The target is a CSD domain-containing protein.

Target sequence: MEEINALIGPSLGKSPTKQPKAKRKPGVVISFDANKGYGFIKGHGRSIFFHINECDEMDTVNIPVGERVSYEVGKDSSGKRCAVNVKSEAKR

Starting antibody Fv, with heavy (HC) and light (LC) chains each numbered sequentially: VH: QVQLVQSGAEVKKPGASVKVSCKAFGYTGTDYRLHWVRQAPGQGLEWVGWIIVNGGYPNYAQKFQGRVTMTRDTSISTAYMELSRLRSDDTAVYYCARGKSPYYPGDGIDYWGQGTMVTVSS VL: DIQMTQSPSSVSASVGDRVTIACRASQSIDSSVNWYQQRPGKAPQLLIYAASKLASGVPSRFSGSGSGTDFTLTINSLQPEDFATYYCQQEDYDPGTFGGGTKLEIK

Modelled complex:
């Protein structure tokens, strides 16, 4: 079977081929502990843990409650849900 | 060891408000989620809401939205649930309860207060 | 809201019996299912979390299993102290909903 690398022109890794693509979800930061470097995001009907090591392109020194973010659902090494690739969606 | 101690029983008339307190002993941090769960006489458990103690963000069951307020005072390790516009069907034991860690909110609720009976009658 | 349908609502059993209690979620969830024991006049106590993990100090005669929508609590070799009401709860979605309870009575 020929494997097409989910490439349809410039859509690298975005096509529905054998590789699942993470769906980005909107959310709002509802807690953040700057000393421990983690917090929680509330999305549609769920709250999900995040660690600052999964934040990308955002200031992680002190993430305010109410910060709008986007994220993907992942799992840690114990199989528990966590947010990955967390990015701020704050308006300019 | 964590212990949750709640305020004493309350008798209220319909239309009044009640504020139940929940004081935590044995841990002084704020990195946990505090749940409020009620149980009407002879009935099952009903989730009222939770508050993330760090930062004070609450989340309420839709049934209680607009009538319940959850707060905390971290300087005295105490959380509060206030329920307004009381009705006779709010008569229940109200529990505060917490999980082990905010890291994984699905790790169960393993520390429960003793419960506070709230009776609403004319 | 996720509904947790618990069955049976009651069961009569004898010391030494094996009892299985079922809990069904109204949609597929990620196995954040907890089980609680409540003795009369007492607060609930956590038995099982994450579908199958024993809480601290819980005897090994208690076990949990399941995934997706179907979850079970099993009690092997019932003891006199096990006659209580049992509740399941899901914590994958807010609100963290409880099942309706199963009263385990001595026969």
């Amino acid at each position: 079977m020929e494997e097409i690398n989910a490439l349809i022109g410039p859509s690298l890794g975005k096509s529905p081929t054998k590789q699942p693509k993470a769906k980005r979800k909107p959310g709002v930061v509802i807690s953040f502990d700057a000393n421990k470097g983690y917090g929680f995001i509330k999305g549609h009907g769920r709250s999900i843990f995040f660690h600052i090591n999964e934040c990308d392109e955002m200031d992680t020194v002190n993430i305010p409650v109410g910060e709008r973010v986007s994220y993907e659902v992942g799992k840690d090494s114990s199989g528990k849900r966590c947010a990955v690739n967390v990015k701020s969606e704050a308006k300019r | 060891q964590v212990q949750l101690v709640q305020s004493g029983a309350e008798v209220k008339k319909p239309g009044a408000s009640v504020k139940v307190s929940c004081k935590a002993f044995g841990y002084t941090g704020t990195d946990y989620r505090l749940h409020w769960v009620r149980q009407a006489p002879g009935q099952g458990l009903e989730w009222v809401g939770w508050i993330i103690v760090n930062g004070g963000y609450p989340n309420y069951a839709q049934k209680f939205q607009g009538r319940v307020t959850m707060t905390r005072d971290t300087s005295i390790s105490t959380a509060y649930m206030e329920l307004s516009r009381l009705r006779s069907d709010d008569t229940a034991v109200y529990y505060c309860a917490r999980g082990k860690s905010p890291y994984y909110p699905g790790d169960g609720i393993d520390y429960w207060g003793q419960g506070t009976m709230v009776t609403v009658s004319s | 809201d996720i509904q947790m349908t618990q069955s049976p609502s009651s069961v009569s059993a004898s010391v030494g019996d094996r009892v299985t209690i079922a809990c069904r979620a109204s949609q597929s969830i990620d196995s954040s299912v907890n089980w609680y024991q409540q003795r009369p006049g007492k607060a609930p106590q956590l038995l099982i979390y994450a579908a199958s993990k024993l809480a601290s100090g819980v005897p090994s005669r208690f076990s949990g299993s399941g995934s997706g929508t179907d979850f079970t609590l099993t009690i092997n070799s019932l003891q006199p102290e096990d006659f209580a009401t049992y509740y399941c709860q899901q914590e994958d979605y807010d609100p963290g909903t409880f099942g309706g309870g199963t009263k385990l009575e001595i026969k």

Every structure and binding outcome here is a prediction from a modeled interface, with nothing measured.

## Step 1: HC N59W

Q: HC N59, in CDR-H2, hydrogen-bonds to target K42. Does N59W lose or gain affinity relative to the starting design, our first reference?

A: It gains a lot of predicted affinity and becomes the reference. Tryptophan lies against target K42 and R46, and covering their long side chains probably outweighs the lost hydrogen bond.

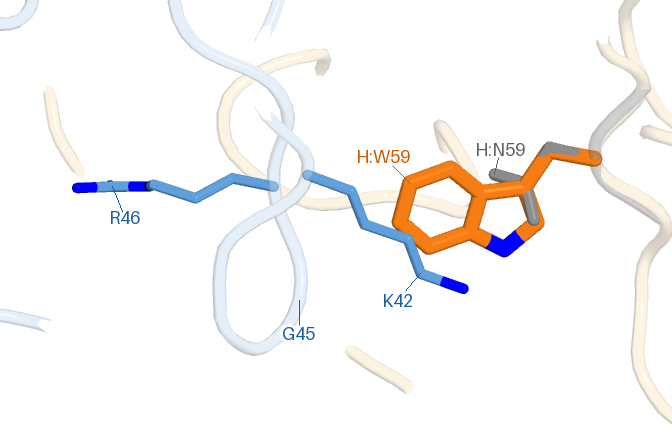
HC N59W beside target K42, G45 and R46, with the old side chain gray, the new one orange and target residues blue. Each close-up shows one of several predicted models, with close polar atoms joined by dashes; only those that persist from model to model count as bonds in the text.

## Step 2: LC E91M

Q: LC E91, in CDR-L3, has no lasting target contact. Would E91M be a gain or a loss for binding?

A: A predicted gain, and the edit is kept. Methionine makes no lasting contact either. Nearby, LC D94 now rests against target R46, but the contacts do not clearly explain the improvement.

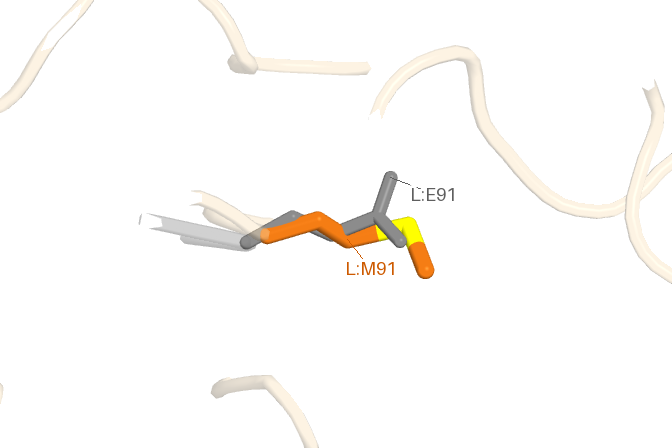
LC E91M, with no target residue close enough to show.

## Step 3: HC I52K

Q: HC I52, in CDR-H2, sits against target I30 and S31. Could I52K give the binder a tighter hold?

A: No, the modeled hold is far looser, so the reference stands. No reliable pose emerges, possibly because a charged lysine is costly to bury beside a hydrophobic side chain.

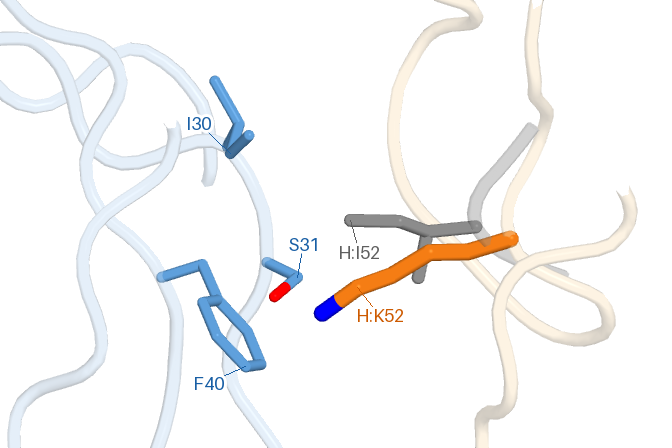
HC I52K with target I30, S31 and F40.

## Step 4: HC G29F + HC W59N

Q: HC G29, in CDR-H1, makes no consistent contact, while HC W59 touches target I30, K42, G45, R46 and S47. Is binding enhanced by G29F + W59N?

A: Yes, predicted binding is enhanced, and both edits enter the reference, undoing step 1. HC F29 has no consistent contact, HC N59 only grazes target K42, and HC N54 gains a hydrogen bond to target D33. Phenylalanine might steady its loop, but this step cannot separate the two edits.

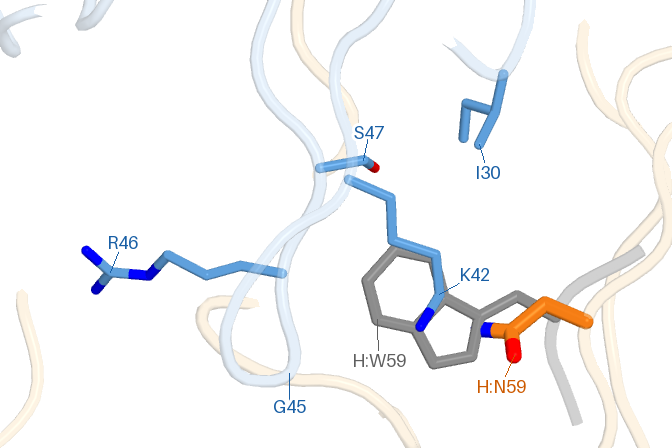
HC W59N with target I30, K42, G45, R46 and S47.

## Step 5: LC D94H

Q: LC D94, in CDR-L3, shares a backbone-to-backbone hydrogen bond with target G45. Is the D94H variant a stronger binder than the reference, or a weaker one?

A: A far weaker one in the prediction, with no dependable pose, and it is dropped. Aspartate may support the loop's shape or suit the positive charge of nearby target R46.

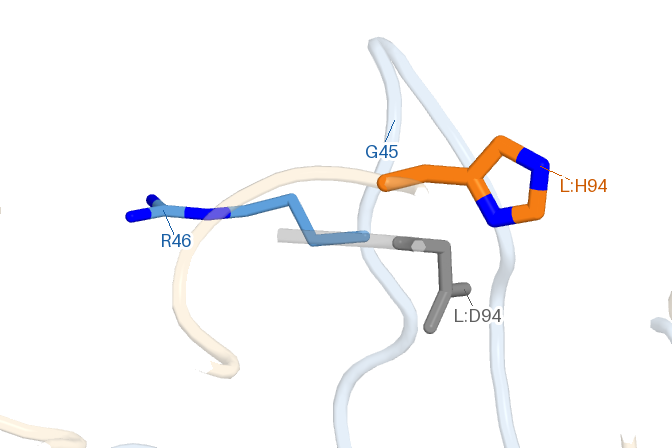
LC D94H with target G45 and R46.

## Step 6: HC R33S

Q: HC R33, in CDR-H1, hydrogen-bonds to target S47. Does R33S lose or gain affinity?

A: It loses a great deal of predicted affinity, so arginine stays. The variant cannot be placed on the target with confidence. Serine can form hydrogen bonds, but is probably too short to make this one.

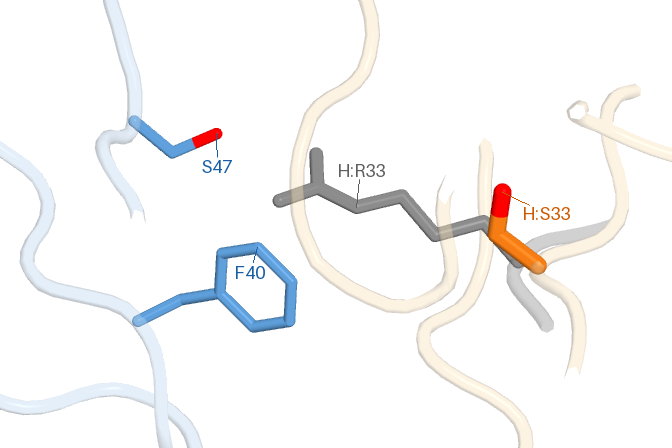
HC R33S with target F40 and S47.

## Step 7: HC Y57R

Q: HC Y57, in CDR-H2, leans on target I30 and K42. Would Y57R be a gain or a loss?

A: A large loss in computed binding, and the reference is unchanged. The pose shifts and arginine finds no stable partner. A ring likely suits this partly hydrophobic spot better than another positive charge beside a lysine.

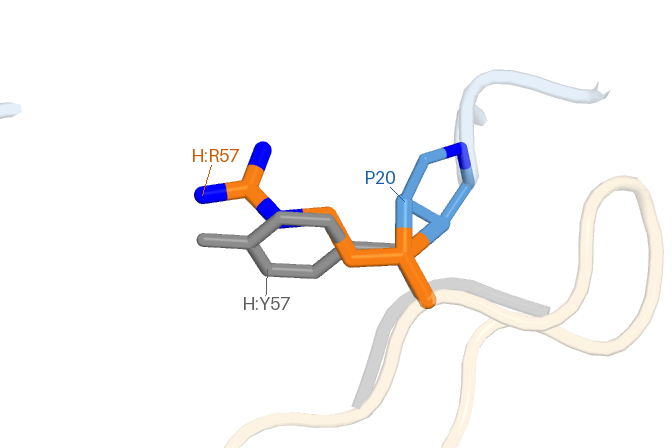
HC Y57R with target P20.

## Step 8: HC R33Y

Q: Could R33Y, putting a ring where HC R33 hydrogen-bonds to target S47, tighten the hold?

A: No, the predicted hold is much looser, and the edit is set aside. Tyrosine meets target F40, and HC N59 hydrogen-bonds to target K42. Neither seems to make up for arginine's charge or its bond to target S47.

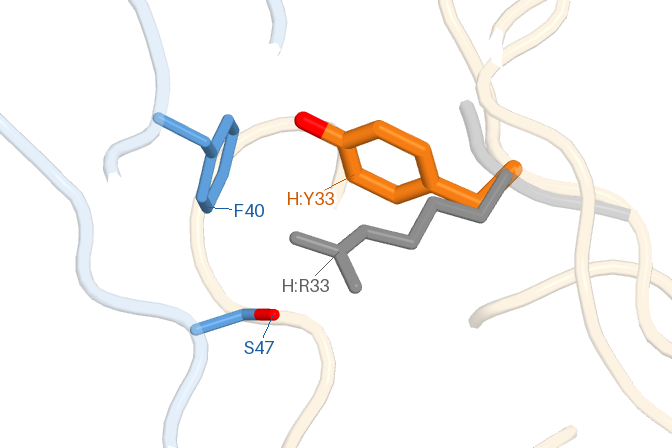
HC R33Y with target F40 and S47.

## Step 9: HC P102L

Q: HC P102, in CDR-H3, just brushes target Y38 and F40. Is binding enhanced by P102L?

A: No, modeled binding is sharply diminished, so proline remains. Leucine presses against both rings and HC N59 bonds to target K42, so the contacts do not explain the loss. Proline's rigidity may be what keeps the loop in shape.

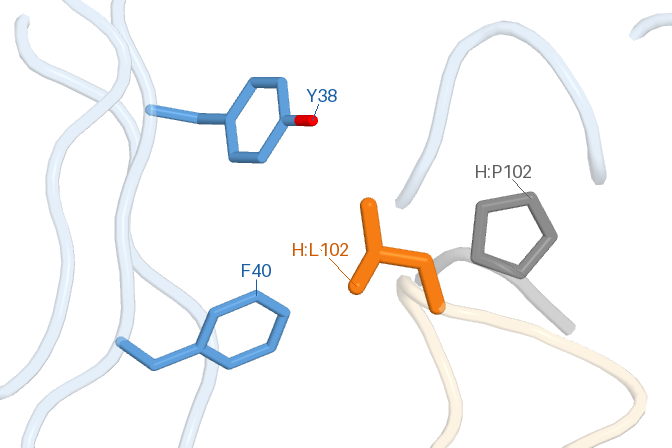
HC P102L with target Y38 and F40.

## Step 10: HC R33T

Q: R33T replaces HC R33, the partner of target S47, with a small branched residue. Is this a stronger binder or a weaker one?

A: A much weaker one by prediction, and it is not kept. Threonine holds no regular target contact, which suggests that it lacks the reach, like serine.

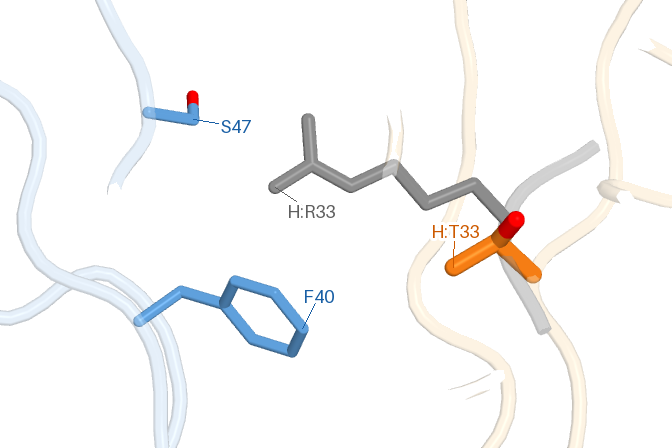
HC R33T with target F40 and S47.

## Step 11: HC Y103W

Q: HC Y103, in CDR-H3, nestles against target Y38 and F49. Does Y103W lose or gain affinity?

A: Neither: predicted affinity is about the same, and the reference keeps tyrosine. Tryptophan retains both aromatic partners and also reaches target G9 and P10, which apparently add little.

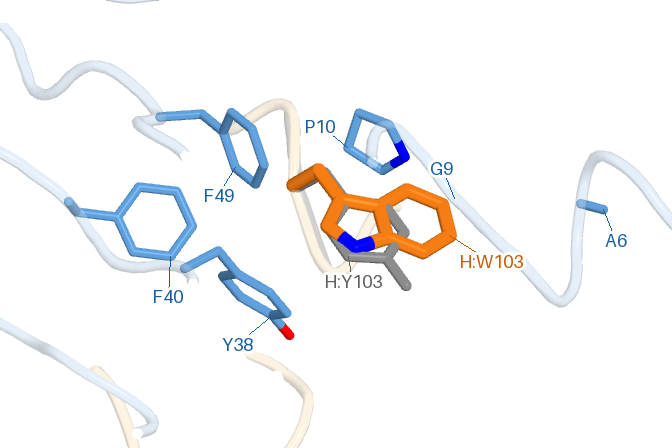
HC Y103W with target A6, G9, P10, Y38, F40 and F49.

## Step 12: HC R33T + HC Y103N

Q: HC R33 bonds to target S47, and HC Y103 rests on target Y38 and F49. Would R33T + Y103N be a gain or a loss?

A: A large predicted loss, and neither edit stays. In a shifted pose, asparagine touches both rings and hydrogen-bonds to target Y38, but threonine has no lasting contact and HC Y104 loses its bond to target D76. R33T alone is already very costly, so the effect of Y103N is unclear.

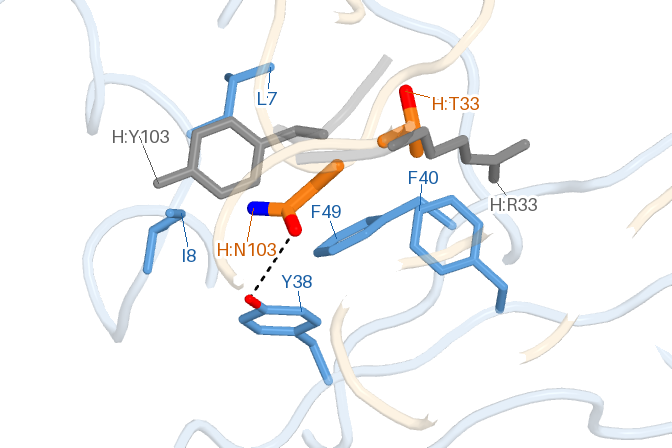
HC R33T + HC Y103N with target L7, I8, Y38, F40 and F49.

## Step 13: HC D31E

Q: HC D31, in CDR-H1, forms a salt bridge with target K36. Could D31E give a tighter hold?

A: No, the expected hold stays similar, and aspartate is retained. Glutamate keeps the bridge, though HC N54 loses its bond to target D33. A flexible lysine can probably meet an acid of either length.

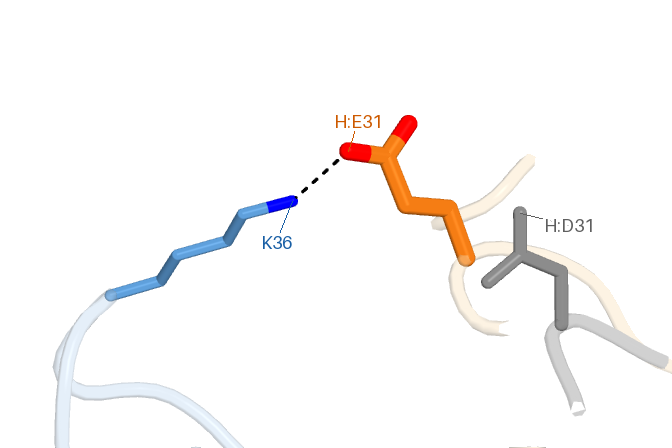
HC D31E with target K36.

## Step 14: LC Y93I

Q: LC Y93, in CDR-L3, lies along target R46 and hydrogen-bonds to it. Is binding enhanced by Y93I?

A: No, predicted binding is essentially unaltered, and the reference stands. Isoleucine gives up the hydrogen bond but fits against target G45 and R46, suggesting that close packing is enough here.

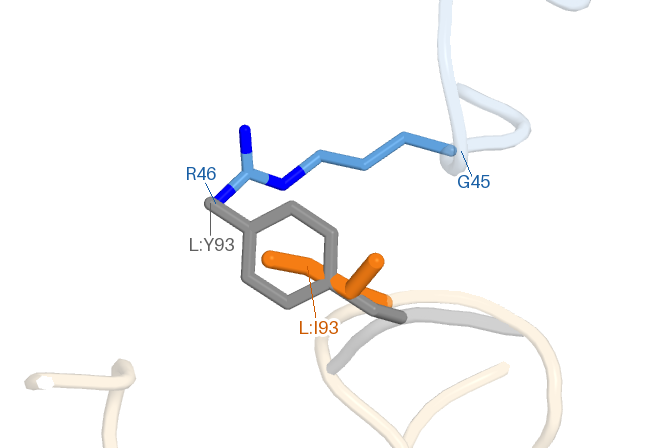
LC Y93I with target G45 and R46.

## Step 15: HC R33I + HC Y104S

Q: HC R33 bonds to target S47, while HC Y104, in CDR-H3, hydrogen-bonds to target D76 and lies against it and K80. Does R33I + Y104S make a stronger binder or a weaker one?

A: A far weaker one as modeled, with no trustworthy pose, so both edits are dropped. Losing arginine could be enough, given its other replacements, leaving the cost of Y104S unknown.

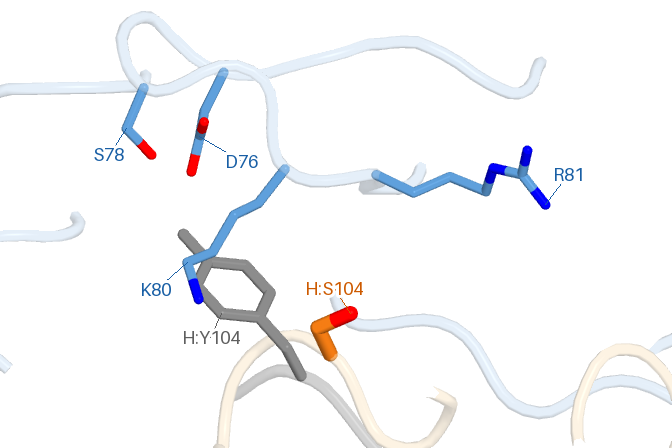
HC Y104S with target D76, S78, K80 and R81.

## Step 16: HC D107W

Q: HC D107, in CDR-H3, makes a salt bridge with target K80. Does D107W lose or gain affinity?

A: It loses predicted affinity, and aspartate stays. Tryptophan settles against target A6 and K80, but that contact seems worth less than the charge pair it replaces.

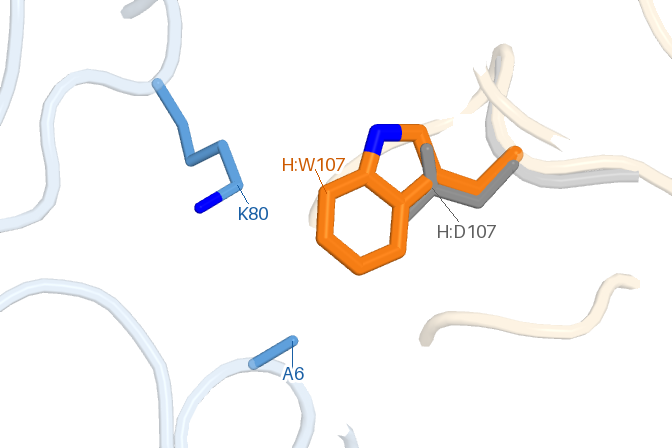
HC D107W with target A6 and K80.

## Step 17: HC Y103H

Q: HC Y103 contacts target Y38 and F49. Would the smaller ring of Y103H be a gain or a loss?

A: Neither one in the prediction, so the reference is unchanged. Histidine meets the same two residues, suggesting that this patch accepts rings of several sizes.

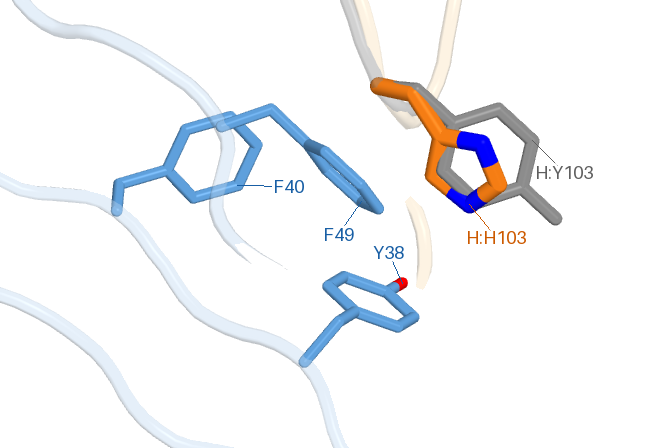
HC Y103H with target Y38, F40 and F49.

## What this target wants

The best design is the reference from step 4, predicted to bind far better than the start. It differs only by HC G29F + LC E91M. Neither residue keeps a target contact, so any benefit from either is probably indirect.

Final sequence: VH: QVQLVQSGAEVKKPGASVKVSCKAFGYTFTDYRLHWVRQAPGQGLEWVGWIIVNGGYPNYAQKFQGRVTMTRDTSISTAYMELSRLRSDDTAVYYCARGKSPYYPGDGIDYWGQGTMVTVSS VL: DIQMTQSPSSVSASVGDRVTIACRASQSIDSSVNWYQQRPGKAPQLLIYAASKLASGVPSRFSGSGSGTDFTLTINSLQPEDFATYYCQQMDYDPGTFGGGTKLEIK

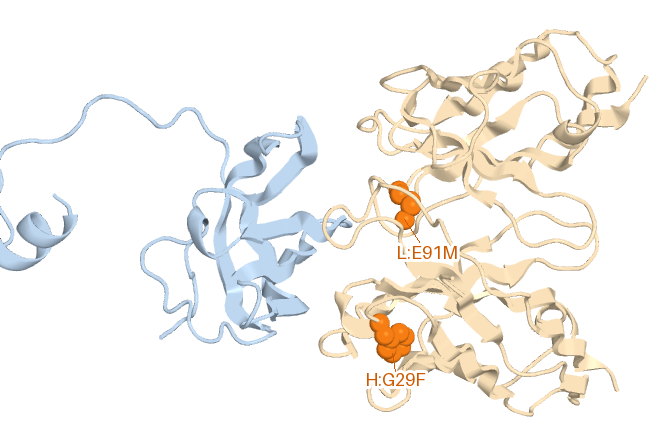
The final complex, with the target pale blue, the binder pale orange, and HC F29 and LC M91 as orange spheres.

The predictions favor acids facing the target's basic residues: aspartate or glutamate at HC 31 for target K36, and aspartate at HC 107 for target K80. LC D30 and D92 both pair with target R46 and R81, though neither is varied here.

They also favor arginine at HC 33 reaching target S47, hydrophobic HC I52 and aromatic HC Y57 around target I30, proline at HC 102, and aspartate at LC 94 beside target G45. HC Y104 engages target D76 and K80, but is never edited alone. There is more freedom at HC 103, where tyrosine, tryptophan and histidine all suit target Y38 and F49, and at LC 93, where isoleucine can stand in for tyrosine.

The predictions argue against positive charges at HC 52 and 57, and against trading HC R33, P102 or D107 for more packing. At those three positions, a new contact appears to be worth less than the hydrogen bond, loop shape or salt bridge it replaces.